Designing an antibody Fv against the strands of Hfq

A phenylalanine set between a glycine and a glutamine on a beta strand is the most distinctive residue of this site. It belongs to the target, the RNA-binding protein Hfq from Desulforudis audaxviator.

Target sequence: MSKTQINLQDAFLNQLRKENIPVTIFLVNGFQLKGAVRGFDNFTVILESDGKQLMVYKHAISTVSPSRPVNTSATPEHRNVGQ

Starting Fv: VH: EVQLVQSGAEVKKPGASVKVSCKASGYDLSYSIMHWVRQAPGQGLEWIGYIIVSFGRATYRRKFQGRVTMTADTSTSTVYMELSSLRSEDTAVYYCARDGDSNFAFDYWGQGTLVTVSS VL: DVQVTQSPSSLSASVGDRVTITCRSSQSLNVLGLKDQLSWYLHKPGKAPQLLIYEASKRASGVPDRFSGSGSGTDFTLTISSLQPEDFATYYCQQSVTKPRTFGQGTKVEIK

The structures here were computed rather than measured, so read every effect on binding as a prediction. Numbering is sequential along each chain. Binder residues are marked heavy or light, and unmarked residues are the target's.

1. Let's talk about heavy aspartate 99 to glutamate, in CDR-H3. The starting design had no reliable pose from which to read contacts. The mutation helped predicted binding and became the best design so far. The glutamate lay against target Lys34 and formed a salt bridge with it, so the extra methylene probably brought the carboxylate within reach.

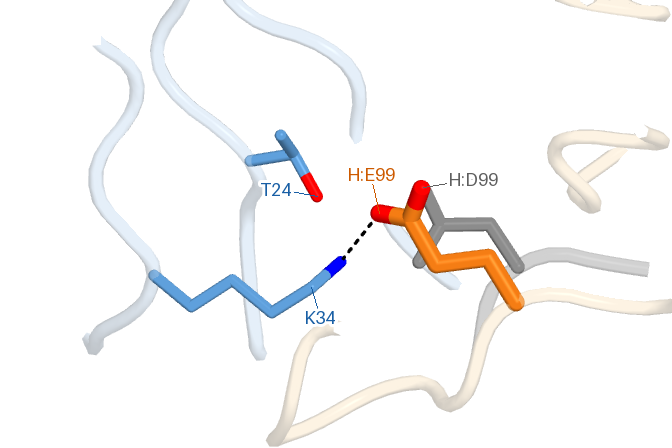
Heavy aspartate 99 to glutamate near target Thr24 and Lys34, with the old side chain gray, the new one orange and the target's residues blue. These views use one predicted model apiece and draw its polar contacts as dashes; only those that persist from model to model count as bonds in the text.

2. Heavy isoleucine 52 to glutamate (CDR-H2) came with heavy phenylalanine 104 to tyrosine (CDR-H3). The isoleucine had rested on Phe26, and the phenylalanine on Gln32, Leu33 and Lys34. In the prediction, this variant seemed to bind far less strongly than the best design so far, and it was dropped. No dependable pose remained. Burying a charge against Phe26 may have been costly, though the tyrosine's hydroxyl could also have contributed.

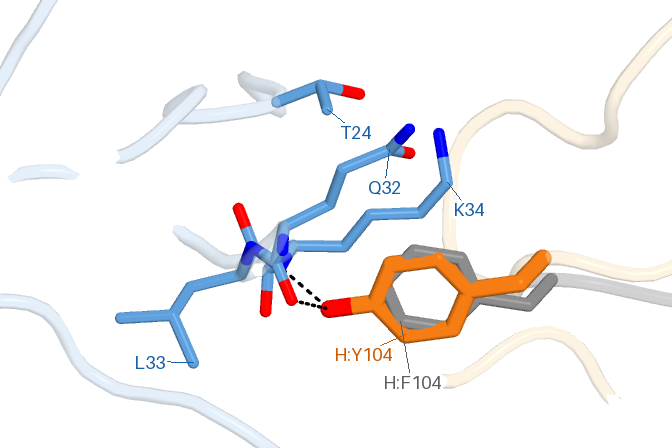
Heavy phenylalanine 104 to tyrosine, with target Thr24, Gln32, Leu33 and Lys34.

3. This step combined heavy phenylalanine 55 to leucine, heavy glycine 100 to serine, heavy serine 102 to aspartate and light valine 31 to phenylalanine. In that order, the old residues had covered Thr63 through Ser65, made a backbone hydrogen bond to Lys34, grazed Pro22 and Lys34, and touched target Phe31. The set was predicted to be beneficial and was carried forward. The new CDR-L1 ring spanned target Leu27, Phe31 and Leu33, heavy Ser100 kept the backbone bond, and heavy Leu55 only brushed Thr63. Fuller coverage of that hydrophobic patch plausibly helped, but no mutation was isolated.

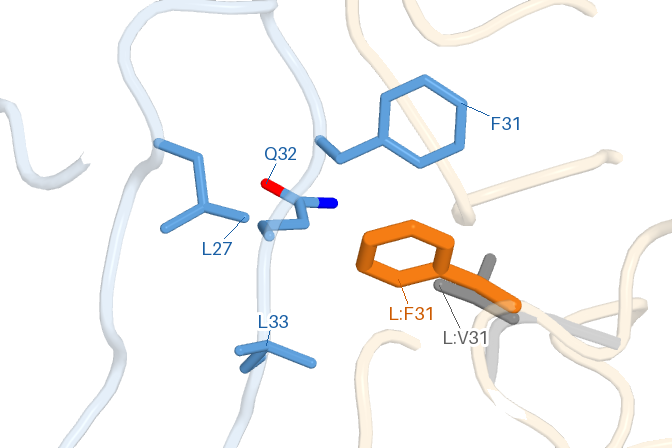
Light valine 31 to phenylalanine, with target Leu27, Phe31, Gln32 and Leu33.

4. Next came heavy tyrosine 50 to isoleucine, heavy arginine 57 to serine, heavy phenylalanine 104 to glutamine and light serine 96 to asparagine. The originals had contacted Phe26, Thr63, Gln32 through Lys34, and Gln32, respectively. The modeled binder performed like the best design so far and was not kept. Heavy Gln104 hydrogen-bonded to Gln32 and heavy Ile50 still met Phe26, while the other two positions lost their hydrogen bonds. Gains and losses may have canceled.

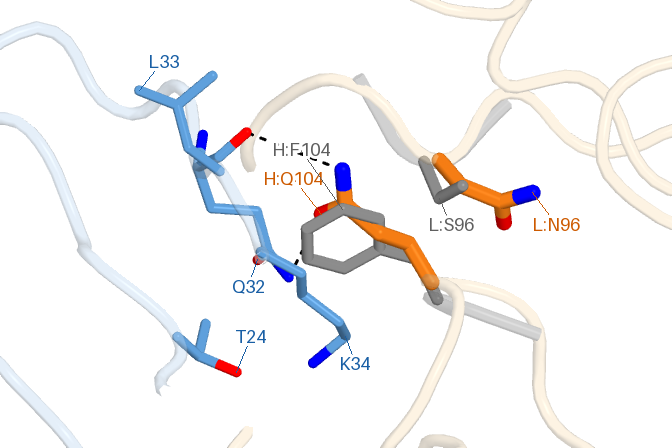
Heavy phenylalanine 104 to glutamine and light serine 96 to asparagine, with target Gln32 through Lys34.

5. Heavy tyrosine 50 to isoleucine returned with heavy glutamate 99 to glutamine, heavy aspartate 101 to tyrosine and light leucine 34 to isoleucine. The heavy residues had touched Phe26, Lys34 and Ser67, respectively, and the leucine Ser49, Asp50, Lys52 and Leu54. The computed effect was weaker binding, so the set was discarded. Heavy Gln99 bonded to Gln32 instead of Lys34, and light Ile34 missed Lys52 and Leu54. Either the lost salt bridge or the thinner packing could explain it.

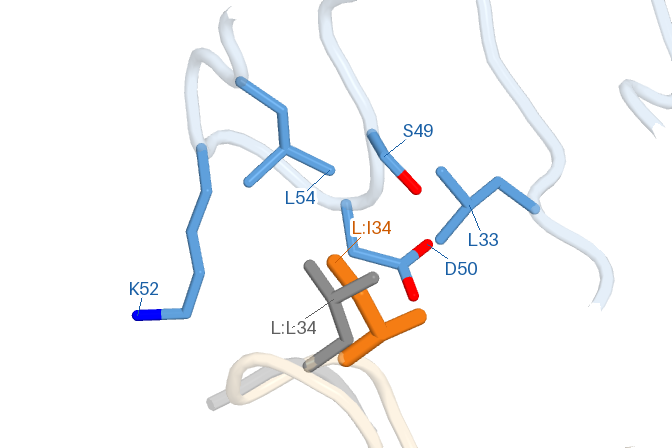
Light leucine 34 to isoleucine, with target Ser49, Asp50, Lys52 and Leu54.

6. Consider heavy phenylalanine 104 to glutamine with light threonine 98 to valine (CDR-L3). The ring had lain along Gln32 through Lys34, while the threonine had bonded to the Gly30 backbone and touched target Phe31. Predicted binding hardly changed, and neither was kept. The glutamine again bonded to Gln32, and the valine packed against target Gly30 and Phe31, suggesting that polar and nonpolar contacts could be traded along this strand.

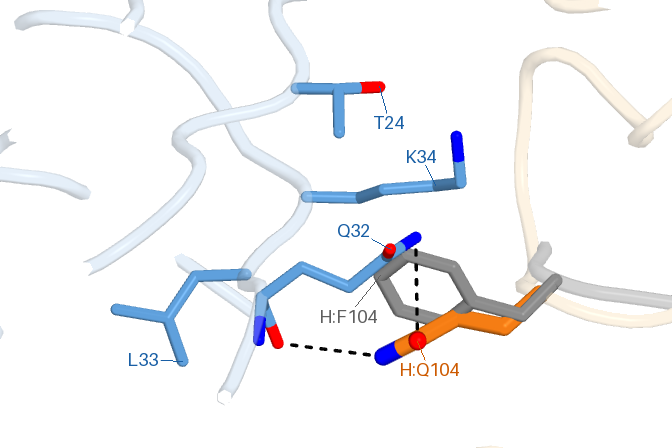
Heavy phenylalanine 104 to glutamine, with target Thr24, Gln32, Leu33 and Lys34.

7. Light valine 97 to tryptophan enlarged a CDR-L3 residue that had leaned on target Phe31. The modeled variant seemed to bind about as strongly as the best design so far, which stood. Tryptophan kept that contact and paired backbones with Gln32, but light Lys35 lost its salt bridge to Asp50 and light Phe31 left Leu27, perhaps offsetting any gain.

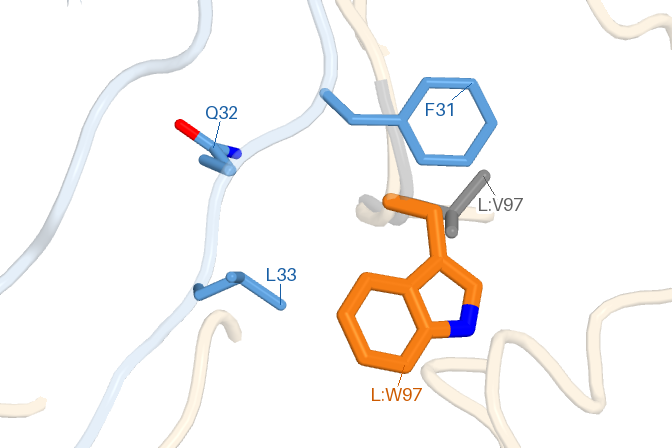
Light valine 97 to tryptophan, with target Phe31, Gln32 and Leu33.

8. Heavy asparagine 103 to tyrosine accompanied light lysine 99 to glycine. The asparagine had skimmed Lys34, and the lysine had packed against Gly30 and bonded to it backbone to backbone. The pair was predicted to benefit binding and became the best design so far. The tyrosine remained peripheral, the glycine preserved the bond, and light Thr98 exchanged its bond to Gly30 for packing there and a backbone bond to Gln32. Glycine may have let CDR-L3 settle, although neither mutation was tested alone.

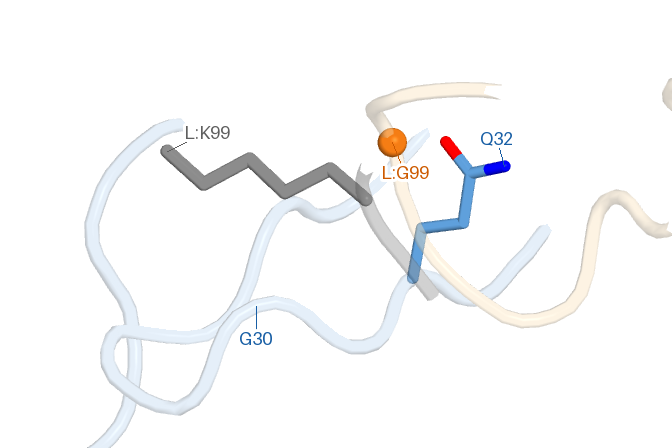
Light lysine 99 to glycine, with target Gly30 and Gln32.

9. This step joined heavy tyrosine 50 to tryptophan, heavy glutamate 99 to tryptophan, light glutamine 27 to tryptophan and light valine 97 to methionine. The heavy residues had engaged Phe26 and Lys34, both light residues had reached target Phe31, and the valine had also bonded to Gln32. The modeled binder greatly underperformed the best design so far and was dropped. Its placement was uncertain, so added bulk and the missing carboxylate were only suspects.

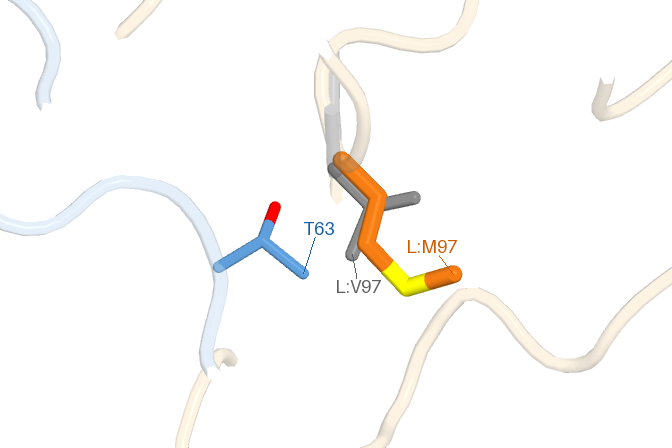
Light valine 97 to methionine, with target Thr63 and the earlier binder overlaid on the variant's pose.

10. Heavy arginine 57 to lysine, heavy aspartate 102 to glutamate, heavy tyrosine 103 to asparagine and light serine 96 to glycine came together. The arginine had bonded to Thr63, the serine's backbone to Gln32, and the other two had grazed Lys34. The computed result was essentially unchanged binding, and none was retained. All those contacts survived, probably because the swaps conserved charge, sat at the margin or spared a backbone interaction.

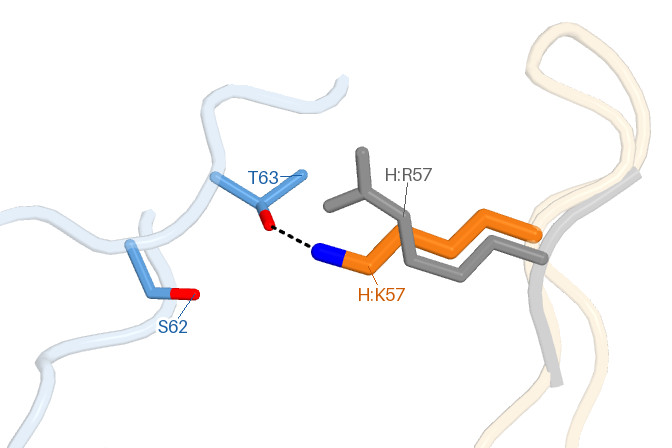
Heavy arginine 57 to lysine, with target Ser62 and Thr63.

11. Take heavy tyrosine 50 to tryptophan with light leucine 34 to aspartate. The tyrosine had sat on Phe26, and the CDR-L1 leucine on Ser49, Asp50 and Lys52. The pair hurt predicted binding and was discarded. Tryptophan still met Phe26 and the aspartate bonded to Ser49, but light Lys35 lost its salt bridge and backbone bond to Asp50. A new negative charge near that acidic residue may have displaced the loop.

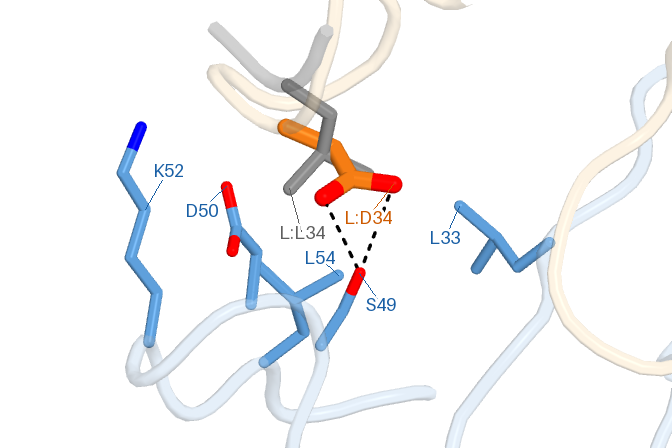
Light leucine 34 to aspartate, with target Leu33, Ser49, Asp50 and Leu54.

12. Heavy glutamate 99 to tryptophan, now alone, replaced the salt-bridge partner of Lys34. The modeled variant seemed to bind far less strongly than the best design so far and was rejected. The Fv adopted a different pose, with the tryptophan on target Phe31. A large neutral ring apparently could not stand in for the charge pair.

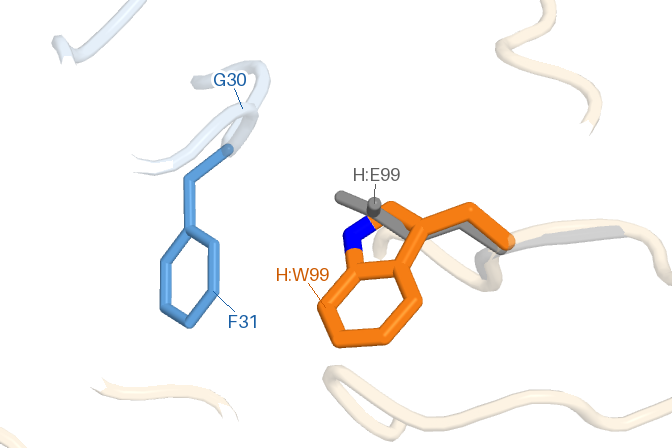
Heavy glutamate 99 to tryptophan, with target Gly30 and Phe31 and the earlier binder overlaid on the variant's pose.

13. Heavy aspartate 102 to tryptophan changed a CDR-H3 residue that had only brushed Lys34. It was predicted to be detrimental and was not kept. The ring made just glancing contact with Pro22 and Lys34, while heavy Glu99 lost its packing on Lys34 and heavy Asp101 left Ser67. The bulk probably disturbed its neighbors.

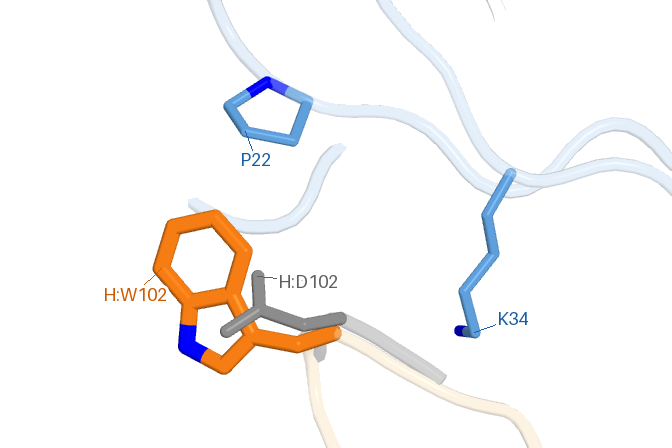
Heavy aspartate 102 to tryptophan, with target Pro22 and Lys34.

14. Heavy isoleucine 33 to leucine (CDR-H1) was paired with light phenylalanine 31 to methionine. The isoleucine had covered Thr24 and Phe26, and the ring target Leu27, Phe31 and Leu33. The binder bearing both fell far below the best design so far in the prediction and was dropped. Leucine retained only Phe26, and methionine only target Phe31. Both were still hydrophobic, so shape likely mattered at one or both positions.

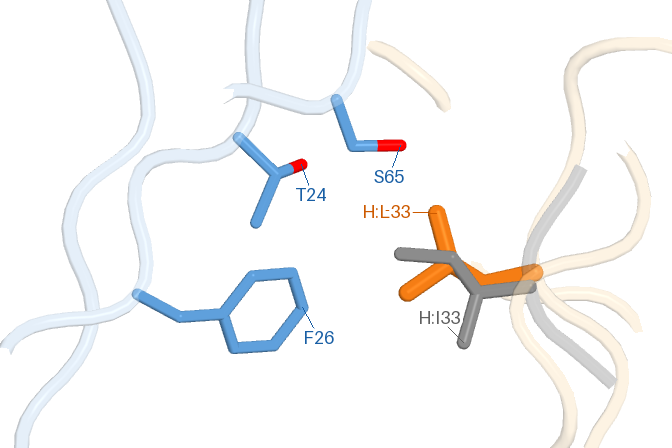
Heavy isoleucine 33 to leucine, with target Thr24, Phe26 and Ser65.

15. Light leucine 32 to methionine altered a CDR-L1 residue at the fringe of Leu33 and Leu54. The mutation left computed binding about where it was and was not adopted. Methionine packed against Leu54, but this edge contact apparently added little.

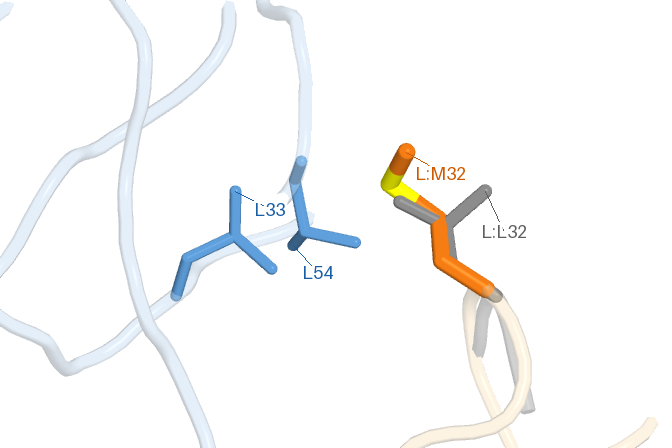
Light leucine 32 to methionine, with target Leu33 and Leu54.

16. Let's look at heavy isoleucine 52 to methionine, heavy arginine 57 to leucine, heavy aspartate 101 to serine and light threonine 98 to asparagine. The originals had contacted Phe26, Thr63, Ser67 and Gly30 through Gln32, respectively. The set badly hurt predicted binding and was discarded. Methionine reached Phe26 and Thr63, but the hydrogen bond to Thr63 vanished, and light Val97 let go of target Phe31 and Gln32. Loosening on both chains may have added up.

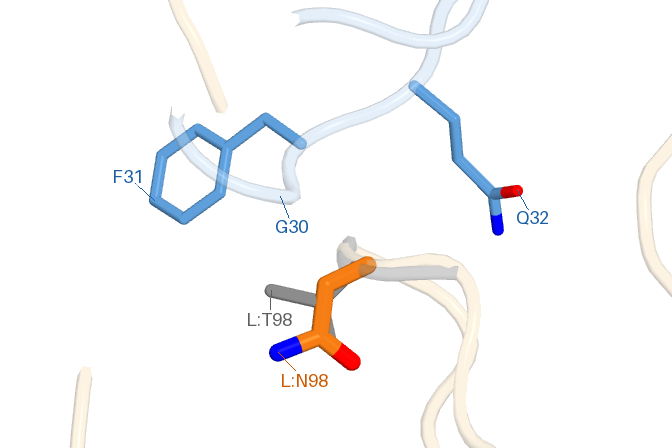
Light threonine 98 to asparagine, with target Gly30, Phe31 and Gln32.

17. Heavy tyrosine 31 to methionine came with light lysine 35 to arginine. The tyrosine had lain along Pro66 through Pro69, and the lysine had formed a salt bridge and backbone bond with Asp50. The modeled variant seemed to bind about as strongly as the best design so far and was not kept. The contacts persisted, presumably because methionine offered similar reach and arginine the same charge.

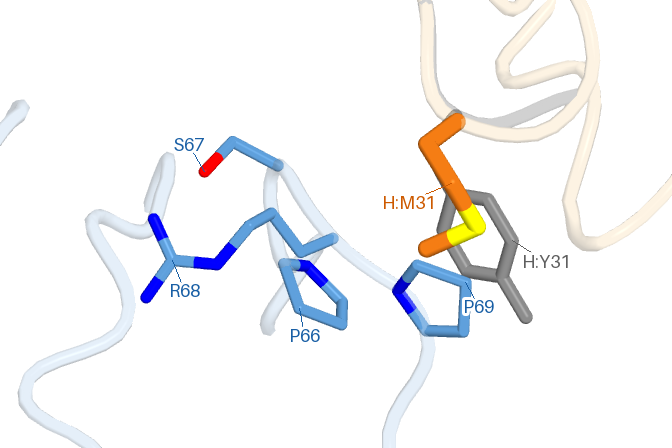
Heavy tyrosine 31 to methionine, with target Pro66, Ser67, Arg68 and Pro69.

18. Light glycine 99 to isoleucine and light proline 100 to phenylalanine changed neighbors in CDR-L3. The glycine had paired backbones with Gly30, which the proline had scarcely reached. Together they were predicted to be neutral and were set aside. Isoleucine kept the bond and added packing on Phe26 and Gln32, while the phenylalanine found no stable partner. Backbone bonds lost at light Lys35 and light Val97 perhaps balanced the gain.

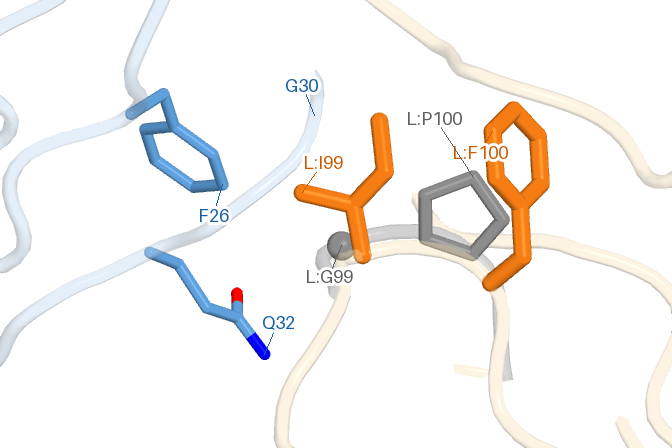
Light glycine 99 to isoleucine and light proline 100 to phenylalanine, with target Phe26, Gly30 and Gln32.

19. This step combined heavy tyrosine 31 to valine, heavy isoleucine 52 to methionine, light leucine 32 to tyrosine and light glycine 99 to asparagine. The originals had met Pro66 through Pro69, Phe26, the edges of Leu33 and Leu54, and Gly30, respectively. The modeled binder greatly underperformed the best design so far and was dropped. Valine missed Pro66, asparagine bonded to Gln32 instead of Gly30, light Val97 lost its backbone bond, and the Asp50 salt bridge broke. These losses probably compounded, with no single mutation clearly responsible.

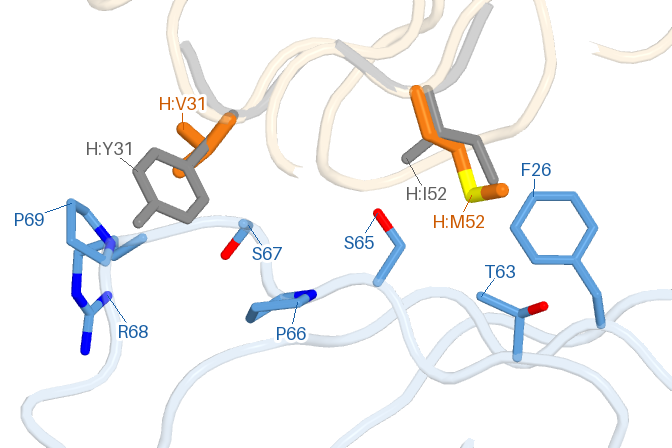
Heavy tyrosine 31 to valine and heavy isoleucine 52 to methionine, with target Phe26, Thr63 and Ser65 through Pro69.

The overall best design came from step 8 and carried the mutations of steps 1, 3 and 8. It was predicted to bind far better than the start, with moderate confidence in the interface.

Final Fv: VH: EVQLVQSGAEVKKPGASVKVSCKASGYDLSYSIMHWVRQAPGQGLEWIGYIIVSLGRATYRRKFQGRVTMTADTSTSTVYMELSSLRSEDTAVYYCARESDDYFAFDYWGQGTLVTVSS VL: DVQVTQSPSSLSASVGDRVTITCRSSQSLNFLGLKDQLSWYLHKPGKAPQLLIYEASKRASGVPDRFSGSGSGTDFTLTISSLQPEDFATYYCQQSVTGPRTFGQGTKVEIK

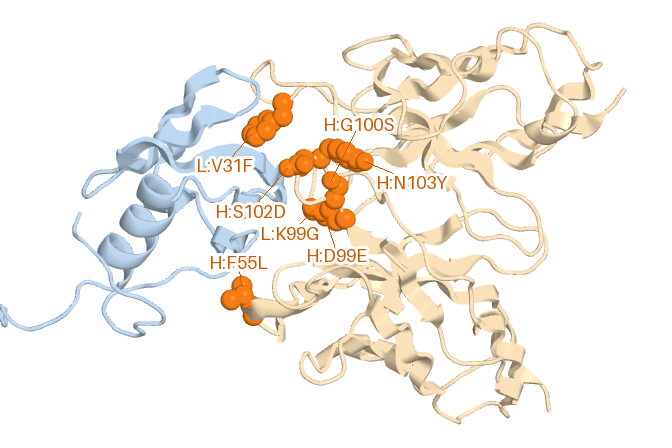
The final complex, with the target pale blue, the binder pale orange and side chains that differ from the start as orange spheres.

The predictions most clearly favored glutamate at heavy 99, opposite target Lys34, where both the shorter aspartate and tryptophan did worse. They also favored well-fitted hydrophobic side chains: light Phe31 over target Leu27, Phe31 and Leu33, and heavy Ile33, heavy Tyr50 and heavy Ile52 around Phe26, though that evidence came from combined mutations. Light residues 96 to 99 held Gly30 through Gln32 largely by backbone bonds and accepted several side chains. Near Asp50, the models favored leucine at light 34 and a positive charge at light 35. Methionine at heavy 31, lysine at heavy 57 and glutamine at heavy 104 all maintained their positions' contacts in variants predicted to be neutral.

The predictions argued against tryptophan at heavy 99 or heavy 102. More tentatively, they disfavored replacing heavy Ile52, putting an acid at light 34, and giving up several contacts along the Gly30 to Lys34 strand at once.